# Side-chain swaps in a minibinder for ribosomal protein uS8

The target is small ribosomal subunit protein uS8 from Brucella canis.

Target sequence: MSVSDPLGDMLTRIRNAVGRKKTKVSTPASKLRARVLDVLQAEGYIRGYTQSEFENGKAEIEIELKYYEGVPVIREITRVSKPGRRVYVSVKSIPQVANGLGISILSTPKGVMADHEAREQNVGGELLCRIF

Starting binder: EEELIRETERLLASIPDDPEFALQKELLRRRLNNFKDVIRDLRRARRRLRHHRHHHHGDDDEDEEERLEAEIARLEKALKVSKKLLKEAIKPFQ

Folding the sequences together gives this model.
Amino acid sequence: MSVSDPLGDMLTRIRNAVGRKKTKVSTPASKLRARVLDVLQAEGYIRGYTQSEFENGKAEIEIELKYYEGVPVIREITRVSKPGRRVYVSVKSIPQVANGLGISILSTPKGVMADHEAREQNVGGELLCRIF
Amino acid sequence: EEELIRETERLLASIPDDPEFALQKELLRRRLNNFKDVIRDLRRARRRLRHHRHHHHGDDDEDEEERLEAEIARLEKALKVSKKLLKEAIKPFQ
């Protein structure tokens, strides 16, 4: 049975794993999931991830979560744009998250990127999620 | 990289514990911590790759080497991003 919001499912798994202070969490693999994880790693929210393909043809991603002195680096992670209710922003309307302490991740014509990168490249797009 | 860390630590020590600066100080602290963390992770990953290359174990060696190389590439990007964000967080205090 397919998941109606695959990105939302991954973010929920991350949120739950962080809440239970797990070091790792698994999710089904997809290009969108991997692109979002690349941004999270580049911005310092996760340590990394690995993707594996198994003999049954299924691909999975294992995400290594990050903590500083026992406190999770990801304090909140929220899905914004959803399949049933898309959210798009122009460059001028890209919101700040937690007064600059966090980030948003956007899907833009130039790729999946953090809000500060989108502003530098002068592009707007679909506001996928925000992290604090 | 070590000089930027030292300068940032001196700057953090010089910022008053005052509600007016609390947000900017916290952002600076987070950027510094992330920068240091990425440096440590990158050094560790590079050590692991060097160790792996000295201990050959058949077909699994190639898959693990590719995994470590991909990890290092992502950490190198994270290093560039964290340095940029740290420098941006310093600017309001200069």
């Amino acid at each position: 049975m397919s998941v109606s919001d695959p990105l939302g499912d991954m973010l929920t798994r991350i949120r739950n794993a962080v809440g239970r202070k797990k070091t790792k969490v698994s999710t089904p693999a997809s290009k969108l999931r991997a692109r979002v994880l690349d941004v999270l790693q580049a911005e310092g929210y996760i340590r990394g991830y690995t993707q594996s393909e198994f003999e049954n043809g299924k691909a999975e991603i294992e995400i290594e979560l990050k903590y500083y002195e026992g406190v999770p680096v990801i304090r909140e992670i929220t899905r914004v744009s959803k399949p049933g209710r898309r959210v798009y922003v122009s460059v001028k309307s890209i919101p700040q998250v937690a007064n600059g302490l966090g980030i948003s991740i956007l899907s833009t014509p130039k790729g999946v990127m953090a809000d500060h990168e989108a502003r530098e490249q002068n592009v707007g797009g679909e506001l996928l999620c925000r992290i604090f | 990289e070590e000089e930027l860390i030292r300068e940032t630590e001196r700057l953090l020590a010089s910022i008053p514990d005052d509600p007016e600066f609390a947000l900017q100080k916290e952002l600076l602290r987070r950027r510094l911590n992330n920068f240091k963390d990425v440096i440590r992770d990158l050094r560790r990953a590079r050590r692991r790759l060097r160790h792996h290359r000295h201990h050959h174990h058949g077909d699994d060696d190639e898959d693990e080497e590719e995994r470590l190389e991909a990890e290092i590439a992502r950490l190198e990007k994270a290093l560039k991003v964290s340095k940029k964000l740290l420098k941006e967080a310093i600017k309001p205090f200069q």

Every structure and binding effect here is computed, not measured.

## 1. L23I

Problem: Can you tell me whether L23I improves the binder's predicted affinity?

Solution: No, it holds steady, and the starting binder remains the working design. On binder helix 2, L23 rests against target loop residues N99 and L101. Isoleucine keeps only L101, but new hydrogen bonds elsewhere may compensate.

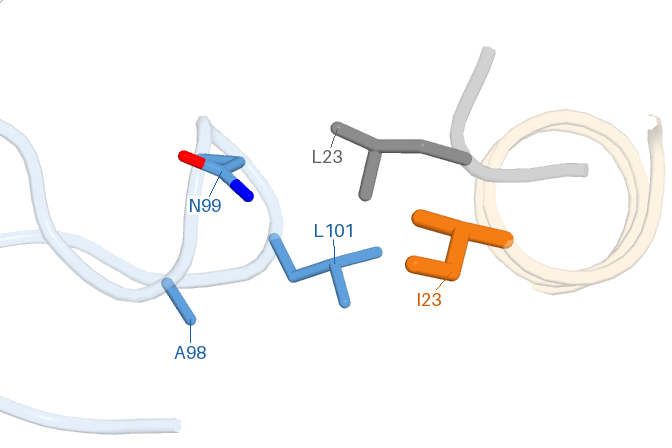
L23I near target A98, N99 and L101, with the old side chain gray, the new one orange and target residues blue. Dashes in these pictures mark polar contacts in a single prediction; the text goes by what most predictions agree on, which may be fewer bonds.

## 2. N33R+I72V+V81T

Problem: Is N33R+I72V+V81T likely to reinforce the modelled interaction?

Solution: No, it is likely left as is, and we keep the working design. Binder position 33 still lies against target Y68, and position 72 makes no lasting contact. Threonine, shaped much like valine, preserves the contact with target A42.

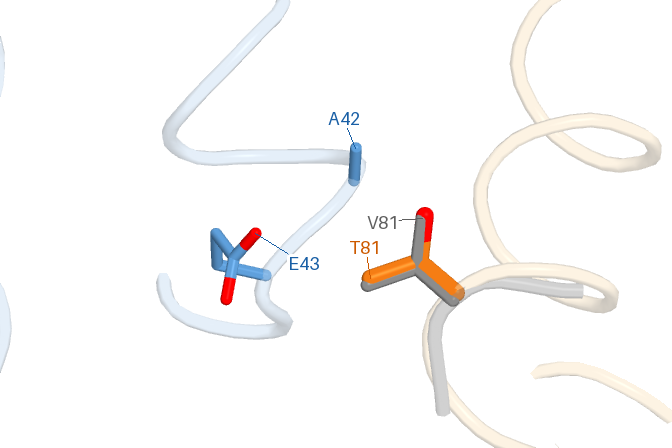
V81T beside target A42 and E43.

## 3. E71Q+R74L+K77Y

Problem: Suppose we might order E71Q+R74L+K77Y. Should we expect better or worse binding?

Solution: Worse; predicted binding drops, so we pass. On binder helix 3, R74 hydrogen-bonds to target Q41 and the backbone of target Y49, whereas leucine only grazes Q41. Binder position 71 stays uninvolved, and 77 still meets target A42. The lost hydrogen bonds are plausible culprits, though three swaps share the result.

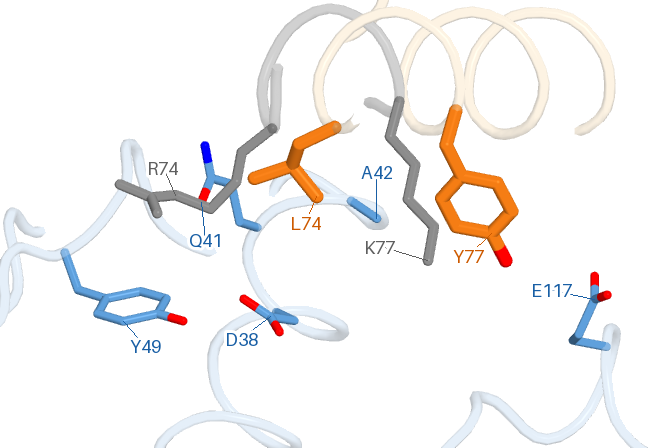
R74L+K77Y near target D38, Q41, A42 and Y49.

## 4. D63R

Problem: If we make D63R, would you predict a stronger or weaker binder?

Solution: Slightly stronger in the model, and this mutant becomes the working design. Neither side chain steadily touches the target. Binder N33 and D37 gain contacts with target Y68, but no direct contact explains the swap's effect.

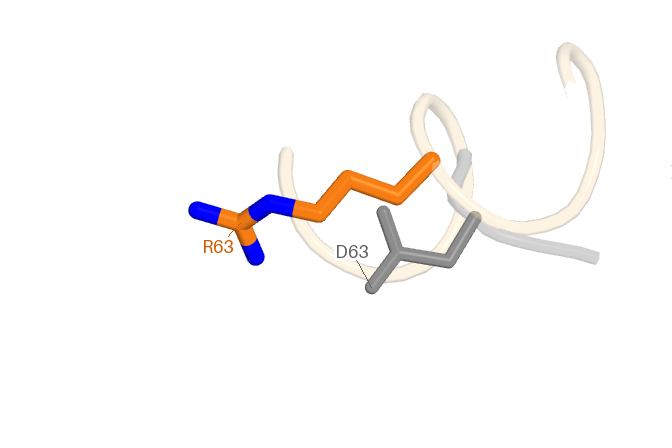
D63R, with no target residue close enough to draw.

## 5. N34F

Problem: Would you tell me whether N34F improves computed affinity?

Solution: No, it drops sharply, and N34 stays. This asparagine on binder helix 2 hydrogen-bonds to target K66. Phenylalanine instead lies against target E43 and G44, and the binder shifts. The site seems to suit a small polar group better than a bulky ring.

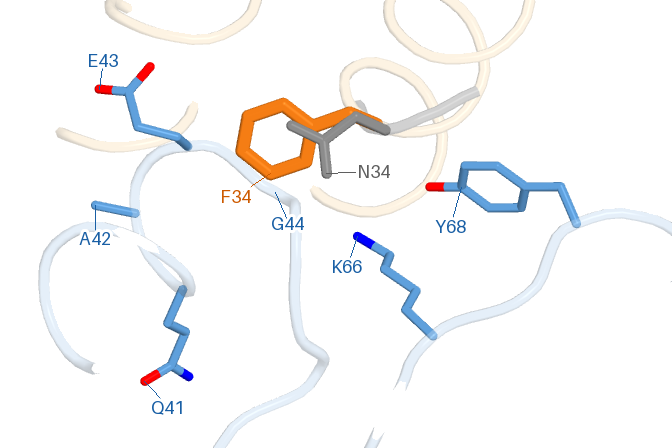
N34F among target E43, G44, K66 and Y68.

## 6. N34Q+D41Y+R74Y

Problem: Is the predicted interaction likely to be reinforced by N34Q+D41Y+R74Y?

Solution: No, it is likely undermined severely, and we discard the mutant. The original residues hydrogen-bond to target K66, Q41 and Y49 and form a salt bridge with target R47. Disturbing them together may cost too much, but the mutant cannot be placed reliably, so its contacts are unknown.

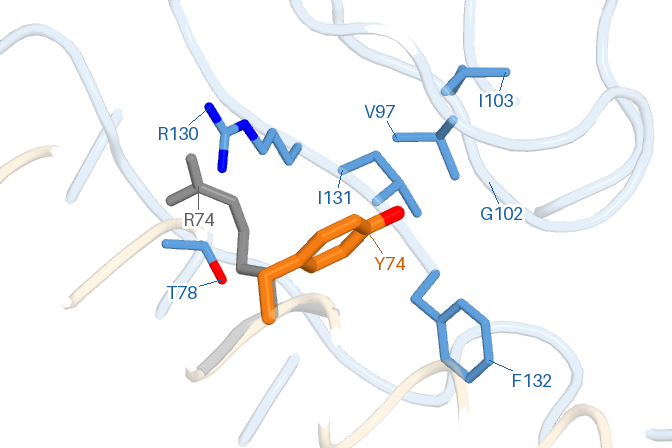
R74Y, with the old binder laid onto the new pose, near target T78, V97, I103 and F132.

## 7. R74L

Problem: Before we order R74L alone, is it predicted to bind better or worse than the working design?

Solution: Far worse; computed binding falls, and we keep arginine. Leucine makes no lasting target contact and has no polar group to offer target Q41 or the Y49 backbone. Isolating this swap strengthens our suspicion from mutant 3.

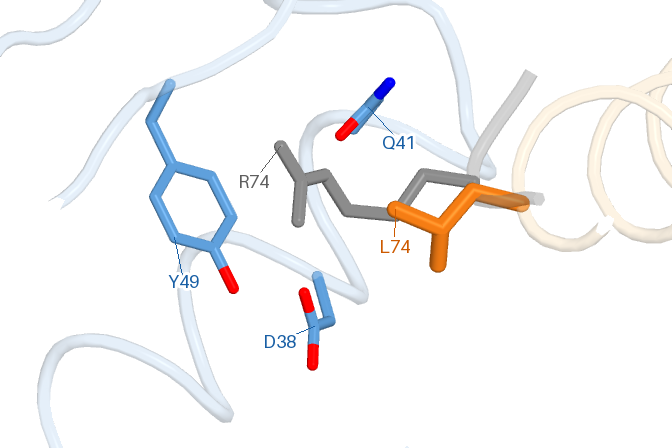
R74L near target D38, Q41 and Y49.

## 8. R30F+D37E+D41Q

Problem: With R30F+D37E+D41Q, would you call the modelled binder stronger or weaker?

Solution: Weaker by prediction, so none of these helix 2 swaps is kept. R30F removes a positive charge near target R75 and adds packing against target Y45 and V73. Binder E37 retains the salt bridges to target R47 and K66, while D41Q trades a salt bridge with R47 for a hydrogen bond to its backbone. We cannot separate their effects here.

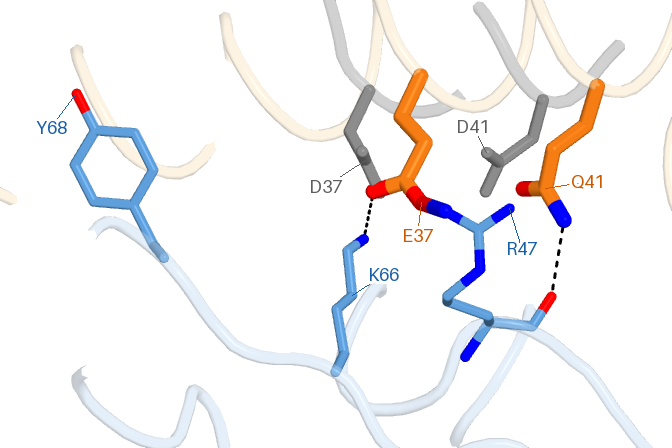
D37E+D41Q beside target R47, K66 and Y68.

## 9. D37E

Problem: Can you say whether D37E by itself improves predicted affinity?

Solution: No, it drops, and aspartate stays. Glutamate still pairs with target R47 and K66 but loses the packing against K66 and Y68. Binder N33 and N34 also lose backbone hydrogen bonds to target Y68. With charge unchanged, the extra methylene probably spoils a close fit.

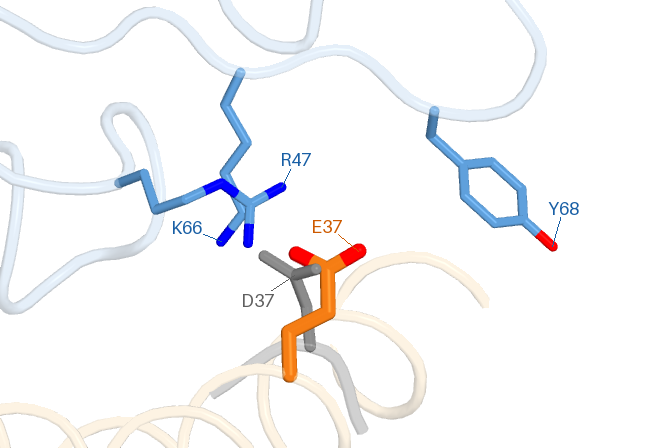
D37E beside target R47, K66 and Y68.

## 10. E7D+N33R+E71R

Problem: Is E7D+N33R+E71R likely to reinforce the computed interaction?

Solution: Yes, it is likely reinforced, and this becomes the working design. Binder position 71, previously unengaged on helix 3, now forms a salt bridge with target E64. Binder R33 keeps the packing against target Y68 but not the backbone hydrogen bond, and position 7 stays out of contact. The new charge pair is a plausible cause, though not tested alone.

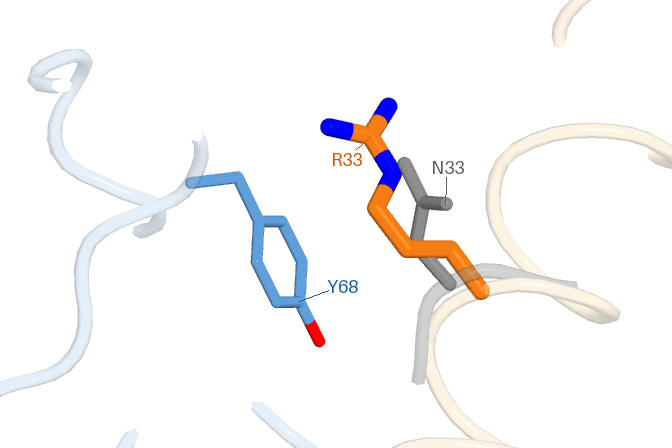
N33R beside target Y68.

## 11. R33N+N34F+L85I

Problem: We are considering ordering R33N+N34F+L85I. Is its expected binding better or worse?

Solution: Much worse in the model, so the working design stands. Beforehand, these positions touch target Y68, K66 and H116, respectively; afterwards, no trustworthy arrangement emerges. N34F is a reasonable suspect because it also does harm alone.

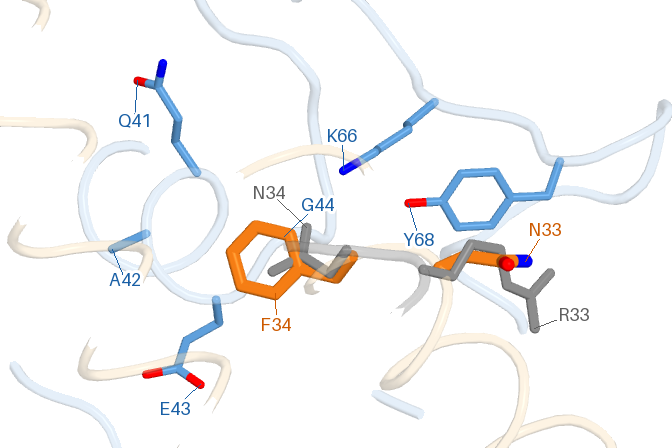
R33N+N34F near target E43, G44, K66 and Y68.

## 12. R71Y+A78M+K84N

Problem: If R71Y+A78M+K84N were made, would you expect a stronger or weaker binder?

Solution: Far weaker, as predicted by the model, and we set it aside. Binder M78 reaches target Q41 as well as A42, but Y71 and N84 give up salt bridges to target E64 and E120. The added packing apparently cannot repay the polar contacts lost here and on binder helix 2.

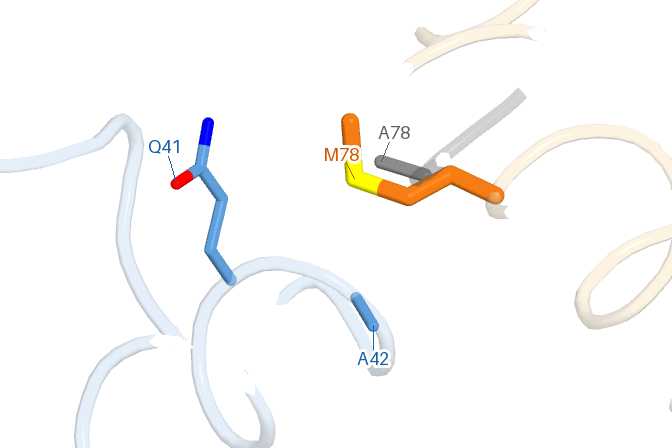
A78M beside target Q41 and A42.

## 13. R74N

Problem: Could you tell me whether R74N improves modelled affinity?

Solution: No, it drops steeply, so we do not adopt this mutant. Asparagine can hydrogen-bond, yet it only brushes target Q41 and Y49. With the binder sitting this way, it seems too short to replace arginine.

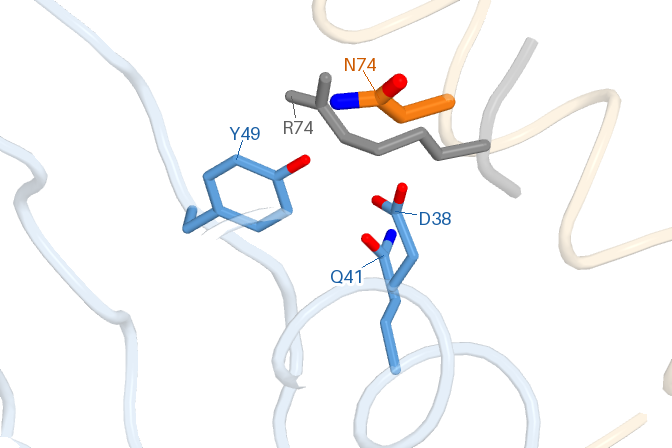
R74N near target D38, Q41 and Y49.

## 14. R30K+R74N+S82I

Problem: Is the predicted interaction likely to be reinforced by R30K+R74N+S82I?

Solution: Yes, likely by a large margin, and this becomes the working design. The binder shifts, and its N74 now hydrogen-bonds to target Q41 and the Y49 backbone. Binder I82 settles against target A42, where serine had no steady contact. Binder K30 only skims target L101, without arginine's closeness to the like-charged target R75, while binder R31 engages target E43 and H116.

The companion swaps may favor a placement that brings asparagine within reach, although we cannot credit either individually. A swap's value depends on its context.

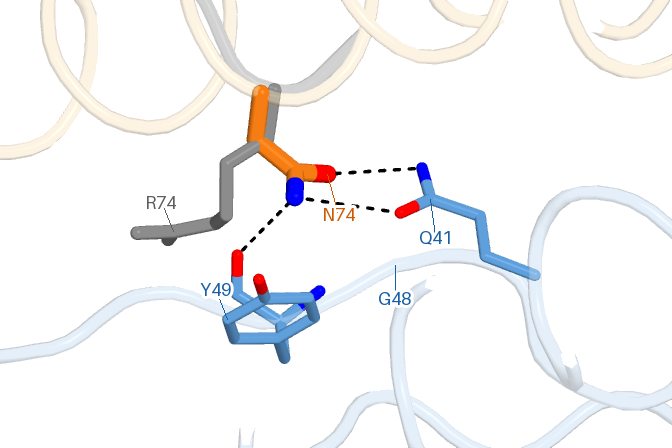
R74N, with the old binder laid onto the new pose, near target Q41, G48 and Y49.

## 15. D41Q+A70S+K77Y

Problem: If we order D41Q+A70S+K77Y, should we expect better or worse binding?

Solution: Far worse; predicted binding drops, and we keep the working design. There, binder D41 and K77 form salt bridges with target R47 and D38, and binder A70 rests on target T50. The mutant has no dependable placement, so blaming the lost charges is only an inference.

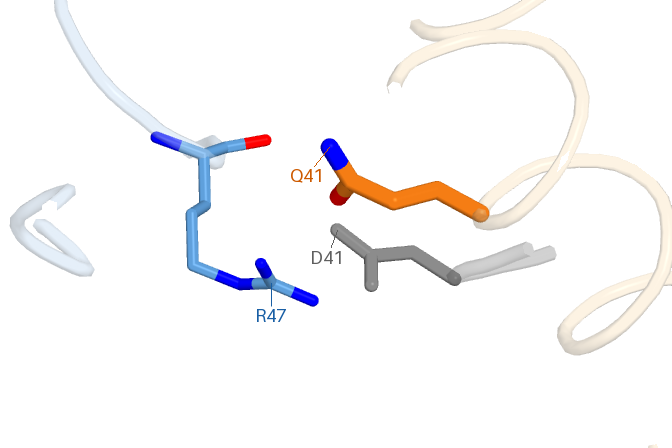
D41Q beside target R47.

## What this target wants from a binder

The best design carries E7D+R30K+N33R+D63R+E71R+R74N+S82I and is predicted to bind far better than the start.

Final sequence: EEELIRDTERLLASIPDDPEFALQKELLRKRLRNFKDVIRDLRRARRRLRHHRHHHHGDDDEREEERLEARIANLEKALKVIKKLLKEAIKPFQ

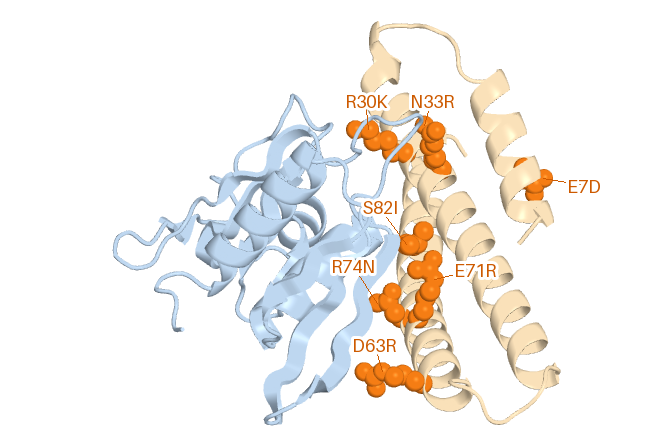
The final complex, with the target pale blue, the binder pale orange and side chains that differ from the start as orange spheres.

On binder helix 2, the predictions favor short polar side chains: N34 and D37 at target K66, and D41 opposite target R47. Binder R31 pairs with target E43, while binder L23 and R33 cover target L101 and Y68.

On helix 3, they favor designs with positive charges at 71 and 77, facing target E64 and D38, and nonpolar residues at 78, 82 and 85, over target Q41 and A42. Position 74 appears to need a hydrogen-bonding group that reaches target Q41 and Y49: arginine originally, or asparagine alongside R30K+S82I.

The predictions argue against phenylalanine at binder position 34, glutamate at 37, and leucine or an unaccompanied asparagine swap at 74. Removing the charges at 41, 71 or 77 also looks risky, though that evidence comes only from combined swaps.